# Side-chain substitutions in a minibinder against a Knr4/Smi1-like protein

The target was a Knr4/Smi1-like domain-containing protein from Actinomycetes, possibly a single domain of it. Its site comprised a helical face, strands and surrounding loops, where a helical, 81-residue minibinder was modelled. All structures and binding effects described here are computational predictions, not measurements.

Target sequence: MAQQILPPSESWRLIDAWLATHVASDFALLNPPATPDEIRHAERILGARLPDDLAESLRCHNGVSAWTTILPEQSPLTVSGIVDQWQTCMDVAAENEGLTPRPWEEEPWWHRLWIPWAESADGAAQVIDQRPGSDTGRLGWAGHSGGGDFTDSWPDLASLLHAVAKALHVGGDVRGLHPYLTATGGMWWDEEGCGELHGHPLRSAPIGLPQPPANEDHHRVDTNHPTAPPSHKHFRSL

Starting binder sequence: MKKRLVKKFKRFAKRYGYDKDPEELEDLLPIFVAGVVGGISRRDAEEAMAKYSEEAYEFLRKKYPTEEVKEEMKEIREALK

Modelled complex:
């Protein structure tokens, strides 16, 4: 039986508290809430309503100001980024017969009811499937080549955000990925037992928030606030 | 396919302001192309994005097909002119 899934606003409240405490530099990359007008404008262009959980998420944070690893494998788009990705993929698909699945594929290269919500570090879209049916709301991947991939999907964005919040506050993983702190004070997701990232040490992320002061607890010597993040040409913090 | 790649790359780069600096554009290009050509894992793409620039290029060159990546990068560079 599935546990009660938190709404995106509650998951983000937990995620925000954790990020502000442990990785303030990454927390600073989360934008303020999208406005209702921005969301309505996007829906007009898309010709469809945003999924309810995505709209709620955007009203917490309008994506990120620079590509991040706050969420495992997905960096959330701004409202304008959602529209831009959708329009780009619609245009490309129309020019290349990408709206029709090949006879040997179950999914087309793109679909007008796939709502992009995030992207991978290589620029491929992560989507929410808004086609009517029993799977409406599932997450998927629209890679640069081939048809869309909804195998082993999350049933919705709310479930993914809840899993992230749970991993940060209670412990455990998000489908095999565990949170770490980088040597530069940022956040990273990797398999269990990962001790370094390309010669730089990784530390297991602290579970939860600092406990109230008590003389008998020494676990507060863990880094709760990174000092200064390094500046990397390829990892832009815009 | 090629027109698809150029358009997606331009939009991806523009999303973060990388299109304004030829050096930043060149740093992003191999990550994008590796994703298209070799099916770069999302984790490898994240690692490349997180590195210092020279480390990112070296990491990708060791893991993904050099000639196919170089050929595709050339074509995107030409289309950006």
């Amino acid at each position: 039986m599935a546990q009660q899934i938190l709404p995106p606003s509650e998951s983000w409240r937990l995620i925000d508290a954790w990020l502000a405490t442990h990785v303030a530099s990454d927390f600073a990359l989360l934008n303020p809430p999208a406005t209702p007008d921005e969301i309505r404008h996007a829906e007009r262009i898309l010709g469809a309503r945003l999924p309810d959980d995505l709209a709620e998420s955007l009203r917490c944070h309008n994506g990120v100001s620079a590509w991040t690893t706050i969420l495992p494998e997905q960096s959330p788009l701004t409202v304008s980024g959602i529209v831009d990705q959708w329009q780009t993929c619609m245009d490309v698909a129309a020019e290349n017969e990408g709206l029709t699945p090949r006879p040997w594929e179950e999914e087309p290269w793109w679909h007008r009811l796939w709502i992009p919500w995030a992207e991978s570090a290589d620029g491929a879209a992560q989507v929410i499937d808004q086609r009517p049916g029993s799977d409406t709301g599932r997450l998927g991947w629209a890679g640069h080549s081939g048809g869309g991939d909804f195998t082993d999907s999350w049933p919705d964005l709310a479930s993914l955000l809840h899993a992230v919040a749970k991993a940060l506050h209670v412990g455990g993983d998000v489908r095999g990925l565990h949170p770490y702190l980088t040597a530069t004070g940022g956040m990273w997701w990797d398999e269990e037992g990962c001790g370094e990232l390309h010669g730089h040490p990784l530390r297991s992320a602290p579970i939860g928030l600092p406990q109230p002061p008590a003389n008998e607890d020494h676990h507060r010597v863990d880094t709760n606030h990174p000092t200064a993040p390094p500046s990397h040409k390829h990892f832009r913090s815009l | 396919m090629k027109k698809r790649l150029v358009k997606k790359f331009k939009r991806f780069a523009k999303r973060y302001g990388y299109d304004k600096d030829p050096e930043e554009l060149e740093d992003l290009l191999p990550i994008f192309v590796a994703g298209v050509v070799g099916g770069i894992s999302r984790r490898d793409a994240e690692e490349a994005m997180a590195k210092y620039s020279e480390e990112a290029y070296e990491f990708l060159r060791k893991k993904y097909p050099t000639e196919e990546v170089k050929e595709e990068m050339k074509e995107i560079r030409e289309a950006l002119k």

Each design introduced a substitution into the best binder so far, the incumbent, and was compared with it.

## Arg11Ser

The predicted binding outcome for Arg11Ser, relative to the starting design, was a gain. In binder helix 1, arginine had formed a salt bridge with target Asp84 and rested against Thr88. Serine hydrogen-bonded to Asp84 instead, suggesting that a short polar group suited this spot. The design became the incumbent.

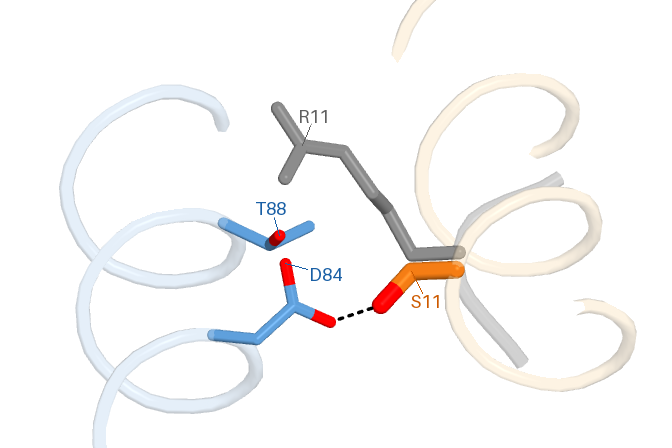
Arg11Ser near target Asp84 and Thr88, with the old side chain gray, the new one orange and target residues blue. The close-ups each come from a single predicted structure, whose polar contacts are dashed; the text counts only contacts that most of the models share.

## Arg43Met

Modelled with the target, Arg43Met appeared to be a much weaker binder. This helix 3 arginine had packed against target Asp190 and paired with its charge. With neutral methionine, no reliable binding arrangement emerged, suggesting that the salt bridge helped anchor the complex.

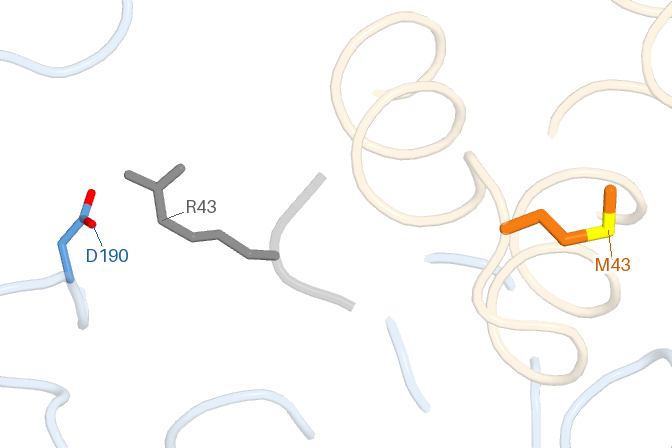
Arg43Met, superimposed on the earlier design's pose, near target Asp190.

## Ala45Val

Calculations indicated that Ala45Val strongly disfavored complex formation. The helix 3 alanine had lain against target Ala121 and Asp122; valine retained only Ala121. Binder Glu46, Glu47 and Met49 also lost contacts, as though the branched side chain had displaced the helix.

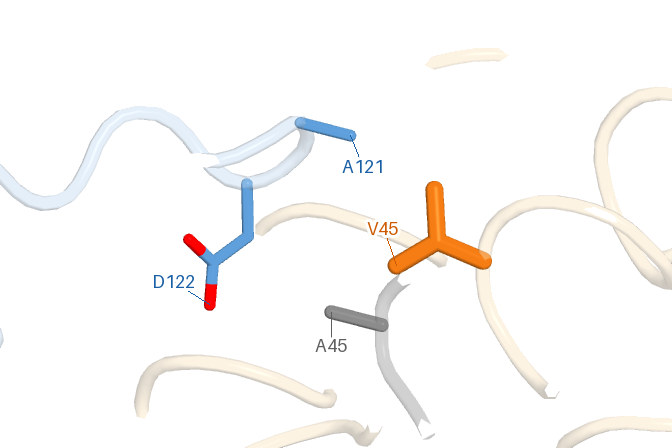
Ala45Val near target Ala121 and Asp122.

## Lys8Ser

Lys8Ser made for an essentially unchanged binder in the prediction. The helix 1 lysine had packed against target Trp109 and hydrogen-bonded to His144, whereas serine only grazed Thr88 and Val92. Lysine's contacts apparently offered little net benefit, and the incumbent stood.

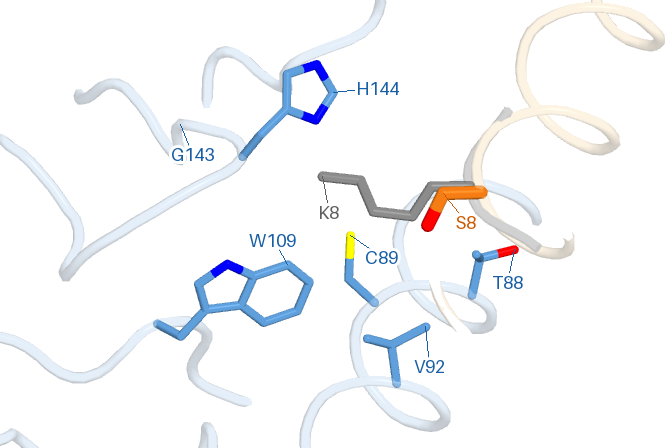
Lys8Ser near target Thr88, Val92, Trp109 and His144.

## Lys8Leu

The Lys8Leu variant was predicted to bind more tightly than the incumbent. Leucine gave up the hydrogen bond to target His144 but packed against both Val92 and Trp109, while binder Arg4 gained a hydrogen bond to the His144 backbone. This hydrophobic patch probably suited a medium-sized aliphatic residue. The substitution was carried forward.

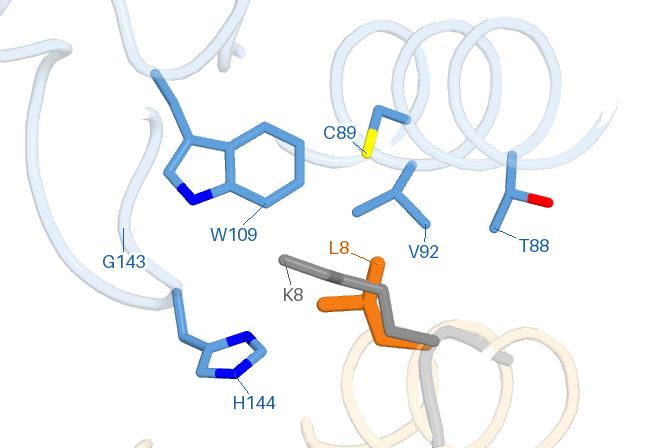
Lys8Leu near target Val92, Trp109 and His144.

## Tyr16Gln

With Tyr16Gln, predicted affinity was retained. Glutamine preserved this helix 1 position's hydrogen bond to target Glu119 but lost the ring's packing against Ala66, Trp67 and Glu119. A new hydrogen bond from binder Arg15 to the target's Gly123 backbone may have compensated. Tyrosine was kept.

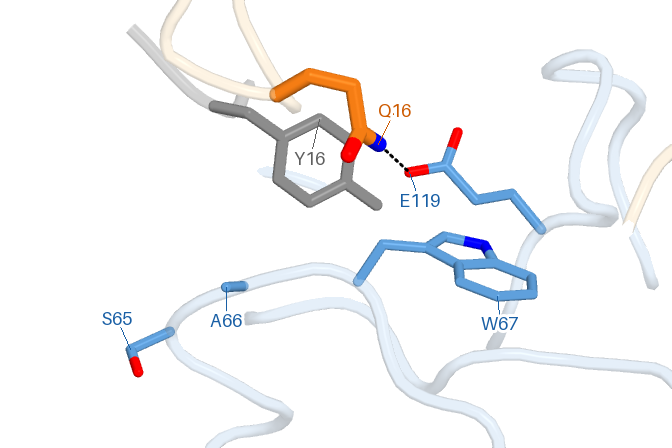
Tyr16Gln near target Ala66, Trp67 and Glu119.

## Ser11Arg

For the reversion Ser11Arg, the computed outcome was a large loss. Arginine replaced serine's hydrogen bond to target Asp84 with packing, hydrogen-bonded to Gln85 and formed a salt bridge with Glu119. However, binder Arg15 lost its own salt bridge to Asp84. Two arginines one helical turn apart may have competed for the same acidic patch.

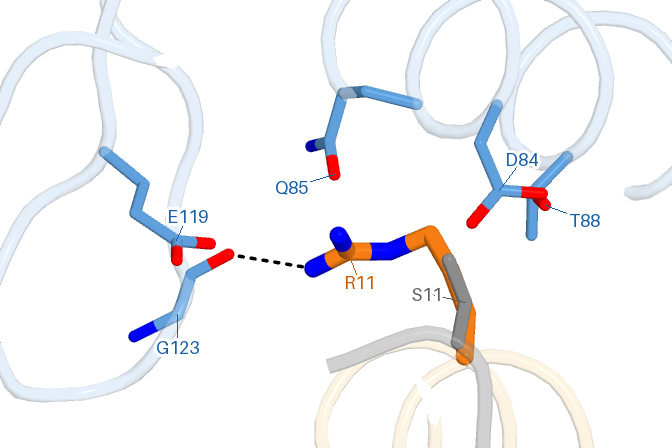
Ser11Arg near target Asp84, Gln85, Thr88 and Glu119.

## Lys7Phe

In the modelled complex, Lys7Phe seemed a far weaker binder. The helix 1 lysine had combined packing on target Val92 with a salt bridge to Glu95. Phenylalanine contacted Thr88 and Val92 but could not pair with the carboxylate, and binder Arg4 lost its hydrogen bond to the His144 backbone. Added hydrophobic contact apparently could not replace these polar interactions.

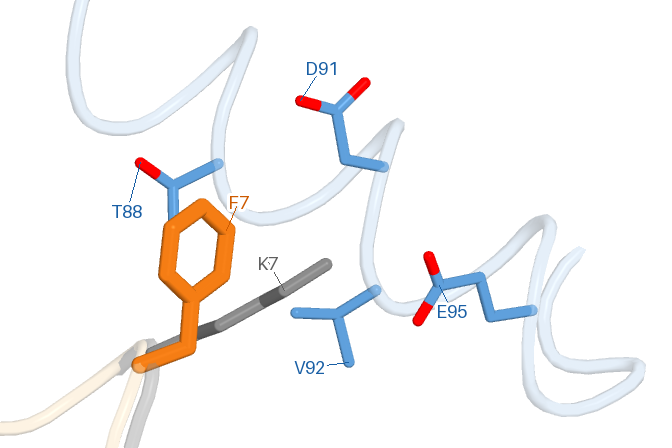
Lys7Phe near target Thr88, Val92 and Glu95.

## Phe32Leu

Phe32Leu was calculated to disfavor complex formation. In helix 2, phenylalanine had rested against target His144; leucine contacted Asp122 instead. Binder Arg4 and Leu8 also lost interactions, including the hydrogen bond to the His144 backbone. An aromatic ring here may have helped hold that histidine's loop against the binder.

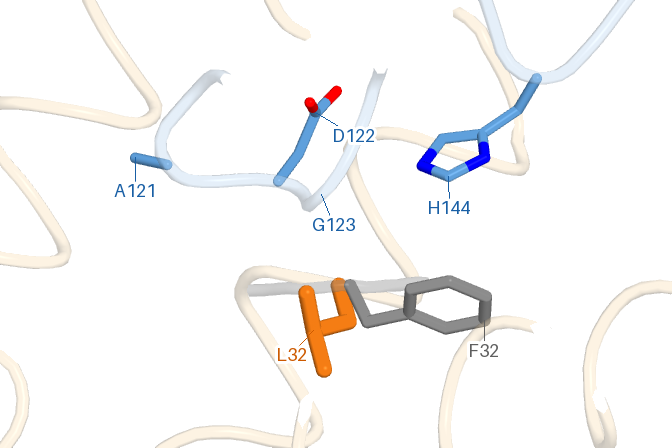
Phe32Leu near target Asp122 and His144.

## Gly35Tyr

Gly35Tyr produced a much worse binder by prediction. The helix 2 glycine had made only glancing contact with target Asp122 and His144, and the tyrosine variant could not be placed on the target with confidence. The absence of a side chain probably permitted a close approach that the ring obstructed.

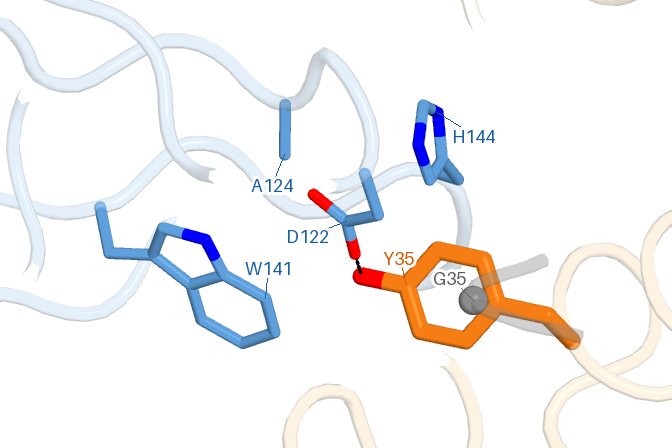
Gly35Tyr near target Asp122, Ala124, Trp141 and His144.

## Leu8Phe

The Leu8Phe variant was expected to bind far less tightly than the incumbent. Phenylalanine kept target Trp109 and reached Thr88, Cys89 and His144, but left Val92. Binder Arg4, Ser11 and Phe12 lost packing on Asn96, Thr88 and Asp122, respectively. Despite new contacts elsewhere, the ring seemed too bulky for the space leucine had filled.

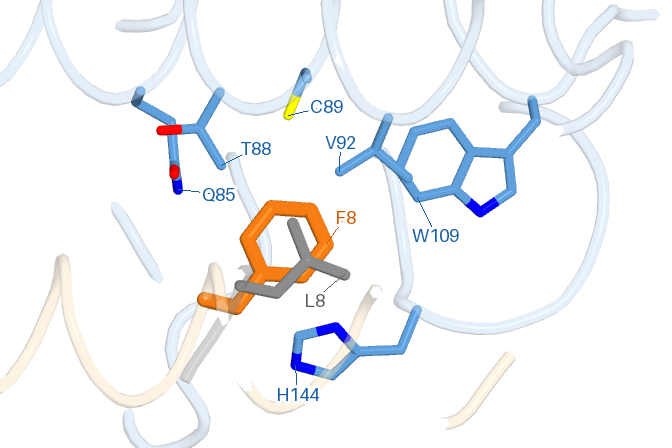
Leu8Phe near target Thr88, Cys89, Val92, Trp109 and His144.

## Phe59Trp

Computed affinity held steady with Phe59Trp. The helix 4 phenylalanine had lacked a persistent target contact, whereas tryptophan reached His198, and binder Tyr52 gained packing on target Leu197 and His200. These additions brought no evident advantage, and the substitution was not adopted.

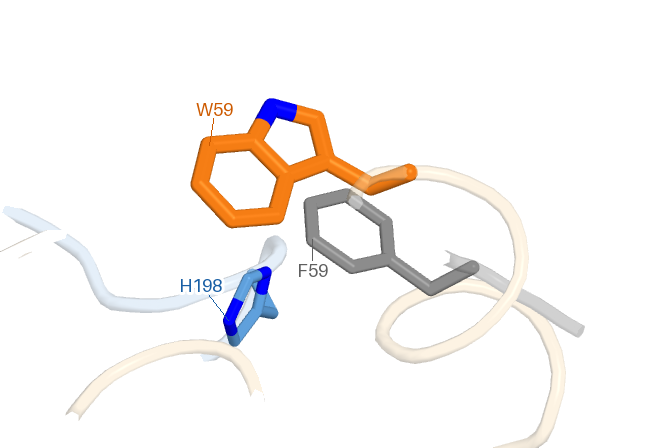
Phe59Trp near target His198.

## Ala45Tyr

The predicted result of Ala45Tyr was a large loss in binding. Tyrosine contacted target Ala121, as alanine had, while binder Ile31 lost Asp122 and Arg15 rearranged. These modest changes did not account for the size of the effect, although the valine result likewise suggested little room at this position.

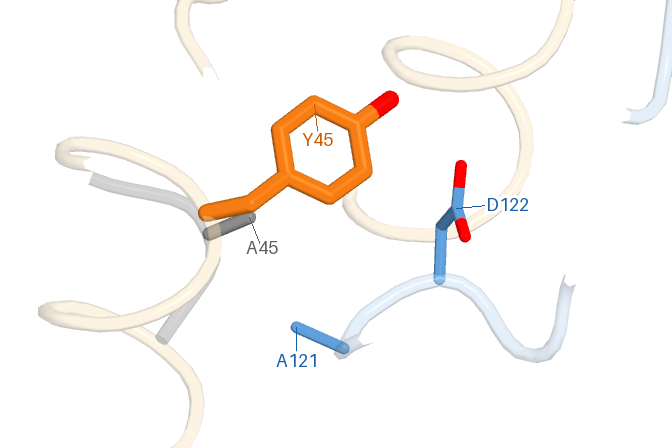
Ala45Tyr near target Ala121 and Asp122.

## Glu47Tyr

Modelled against the target, Glu47Tyr appeared to be a stronger binder. In the incumbent, this helix 3 glutamate only brushed target Trp188, Leu197 and His198; tyrosine packed against the latter two. Binder Asp44 and Glu55 gained hydrogen bonds to target His198 and His200, respectively, and binder Ala50 met target Trp67. The ring plausibly gave this loop a broader surface to settle against. The design became the incumbent.

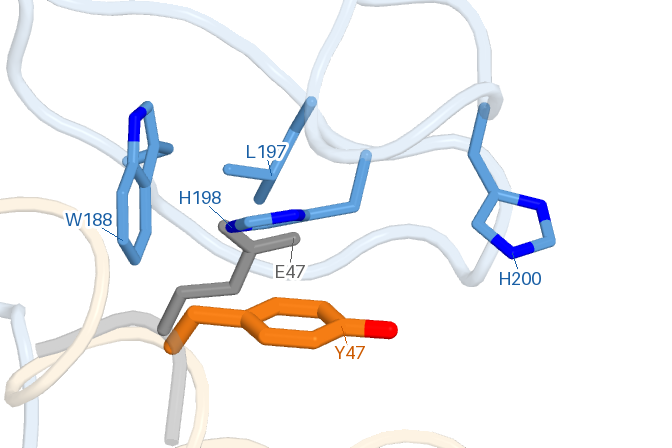
Glu47Tyr near target Trp188, Leu197, His198 and His200.

## Glu46Lys

Calculations indicated that Glu46Lys was neutral toward complex formation. Both side chains packed from helix 3 against target Trp67 and Trp188, and lysine added hydrogen bonds to the backbone of Pro72 and Trp189. Tolerance of the charge reversal suggested that packing by the aliphatic stem mattered more than the tip. Glutamate was retained.

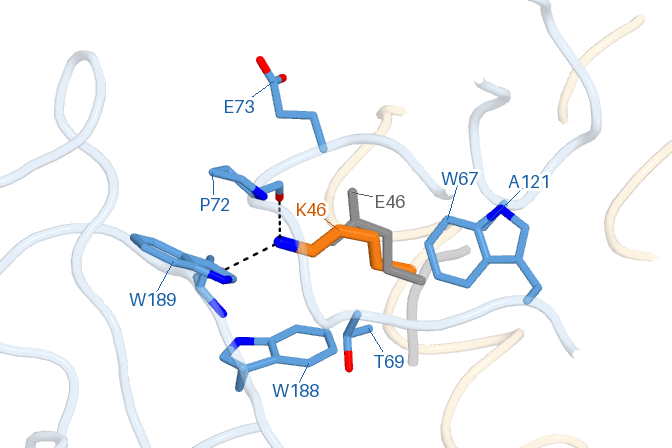
Glu46Lys near target Trp67, Pro72, Trp188 and Trp189.

## Tyr16Gln in the Tyr47 background

On the updated incumbent, Tyr16Gln left predicted binding unchanged. As before, glutamine shed the aromatic packing but kept the hydrogen bond to target Glu119, and binder Arg15 engaged the target's Gly123 backbone. The ring again seemed dispensable, though the incumbent was not replaced.

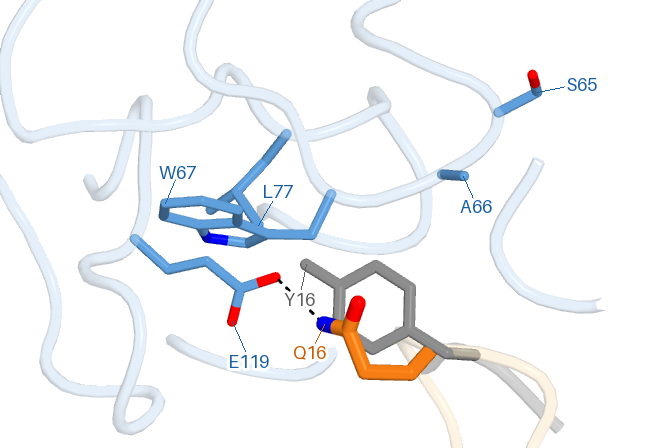
Tyr16Gln near target Ala66, Trp67 and Glu119.

## Ala50Asn

The Ala50Asn variant was expected to bind about as tightly as the incumbent. Asparagine kept this helix 3 position's contact with target Trp67 and extended to Thr69, which binder Glu46 also reached. The site seemed to accommodate a small polar residue without rewarding it, and alanine remained.

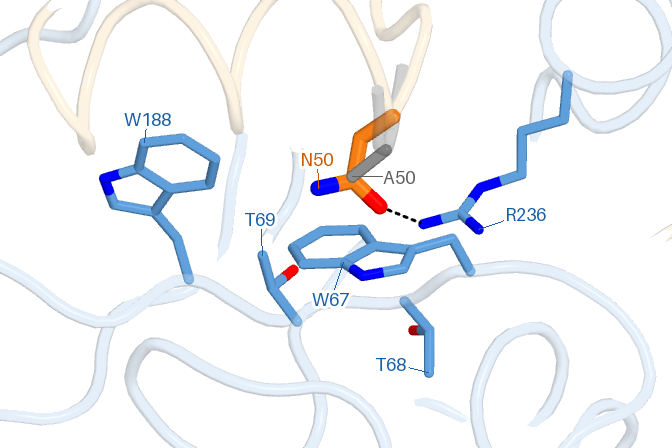
Ala50Asn near target Trp67 and Thr69.

## Phe32Tyr

Predicted affinity was maintained with Phe32Tyr. Tyrosine packed against target His144 as phenylalanine had, and its hydroxyl added no evident interaction. Together with the leucine result, this pointed to the aromatic ring as the useful feature. The incumbent stood.

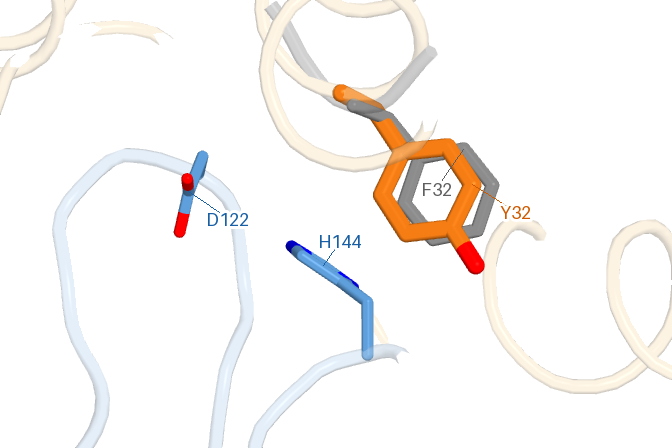
Phe32Tyr near target Asp122 and His144.

## The resulting design

The best design combined Lys8Leu, Arg11Ser and Glu47Tyr. It was predicted to be a far better binder than the starting design, with a confidently modelled interface.

Final binder sequence: MKKRLVKLFKSFAKRYGYDKDPEELEDLLPIFVAGVVGGISRRDAEYAMAKYSEEAYEFLRKKYPTEEVKEEMKEIREALK

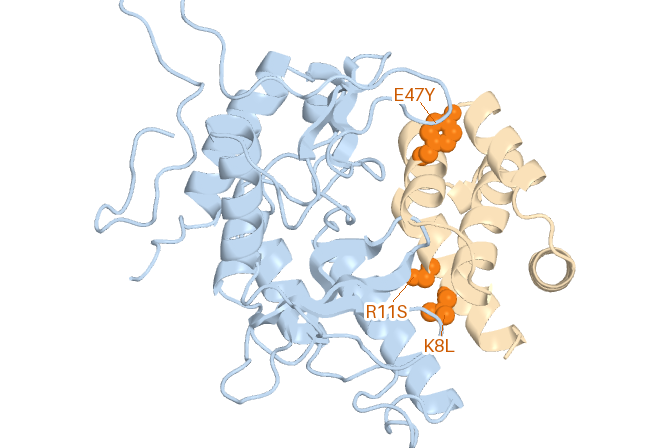
The final complex, with the target pale blue, the binder pale orange and side chains differing from the start as orange spheres.

## What the predictions favored

Along binder helix 1, the predictions favored lysine at position 7 to pair with target Glu95, leucine at 8 against Val92 and Trp109, and serine at 11 to hydrogen-bond with Asp84 and Thr88. That arrangement left binder Arg15 bridging target Asp84 and Glu119. Binder Arg4 and Phe12 also contributed contacts but, like Arg15, were never substituted.

In helices 2 and 3, the preferred residues were phenylalanine or tyrosine at 32 against target His144, arginine at 43 opposite Asp190, and tyrosine at 47 against Leu197 and His198. Glycine at 35 and alanine at 45 appeared to allow close approach to the target loop around Asp122. Binder positions 16, 46, 50 and 59 tolerated the alternatives examined without predicted benefit.

The predictions argued against enlarging binder positions 35 and 45, placing phenylalanine at 8 or arginine at 11, removing the ring at 32, and replacing the positive charge at 7 or 43 with a hydrophobic group. Extra contacts alone did not ensure a predicted gain, particularly when neighboring interactions were displaced.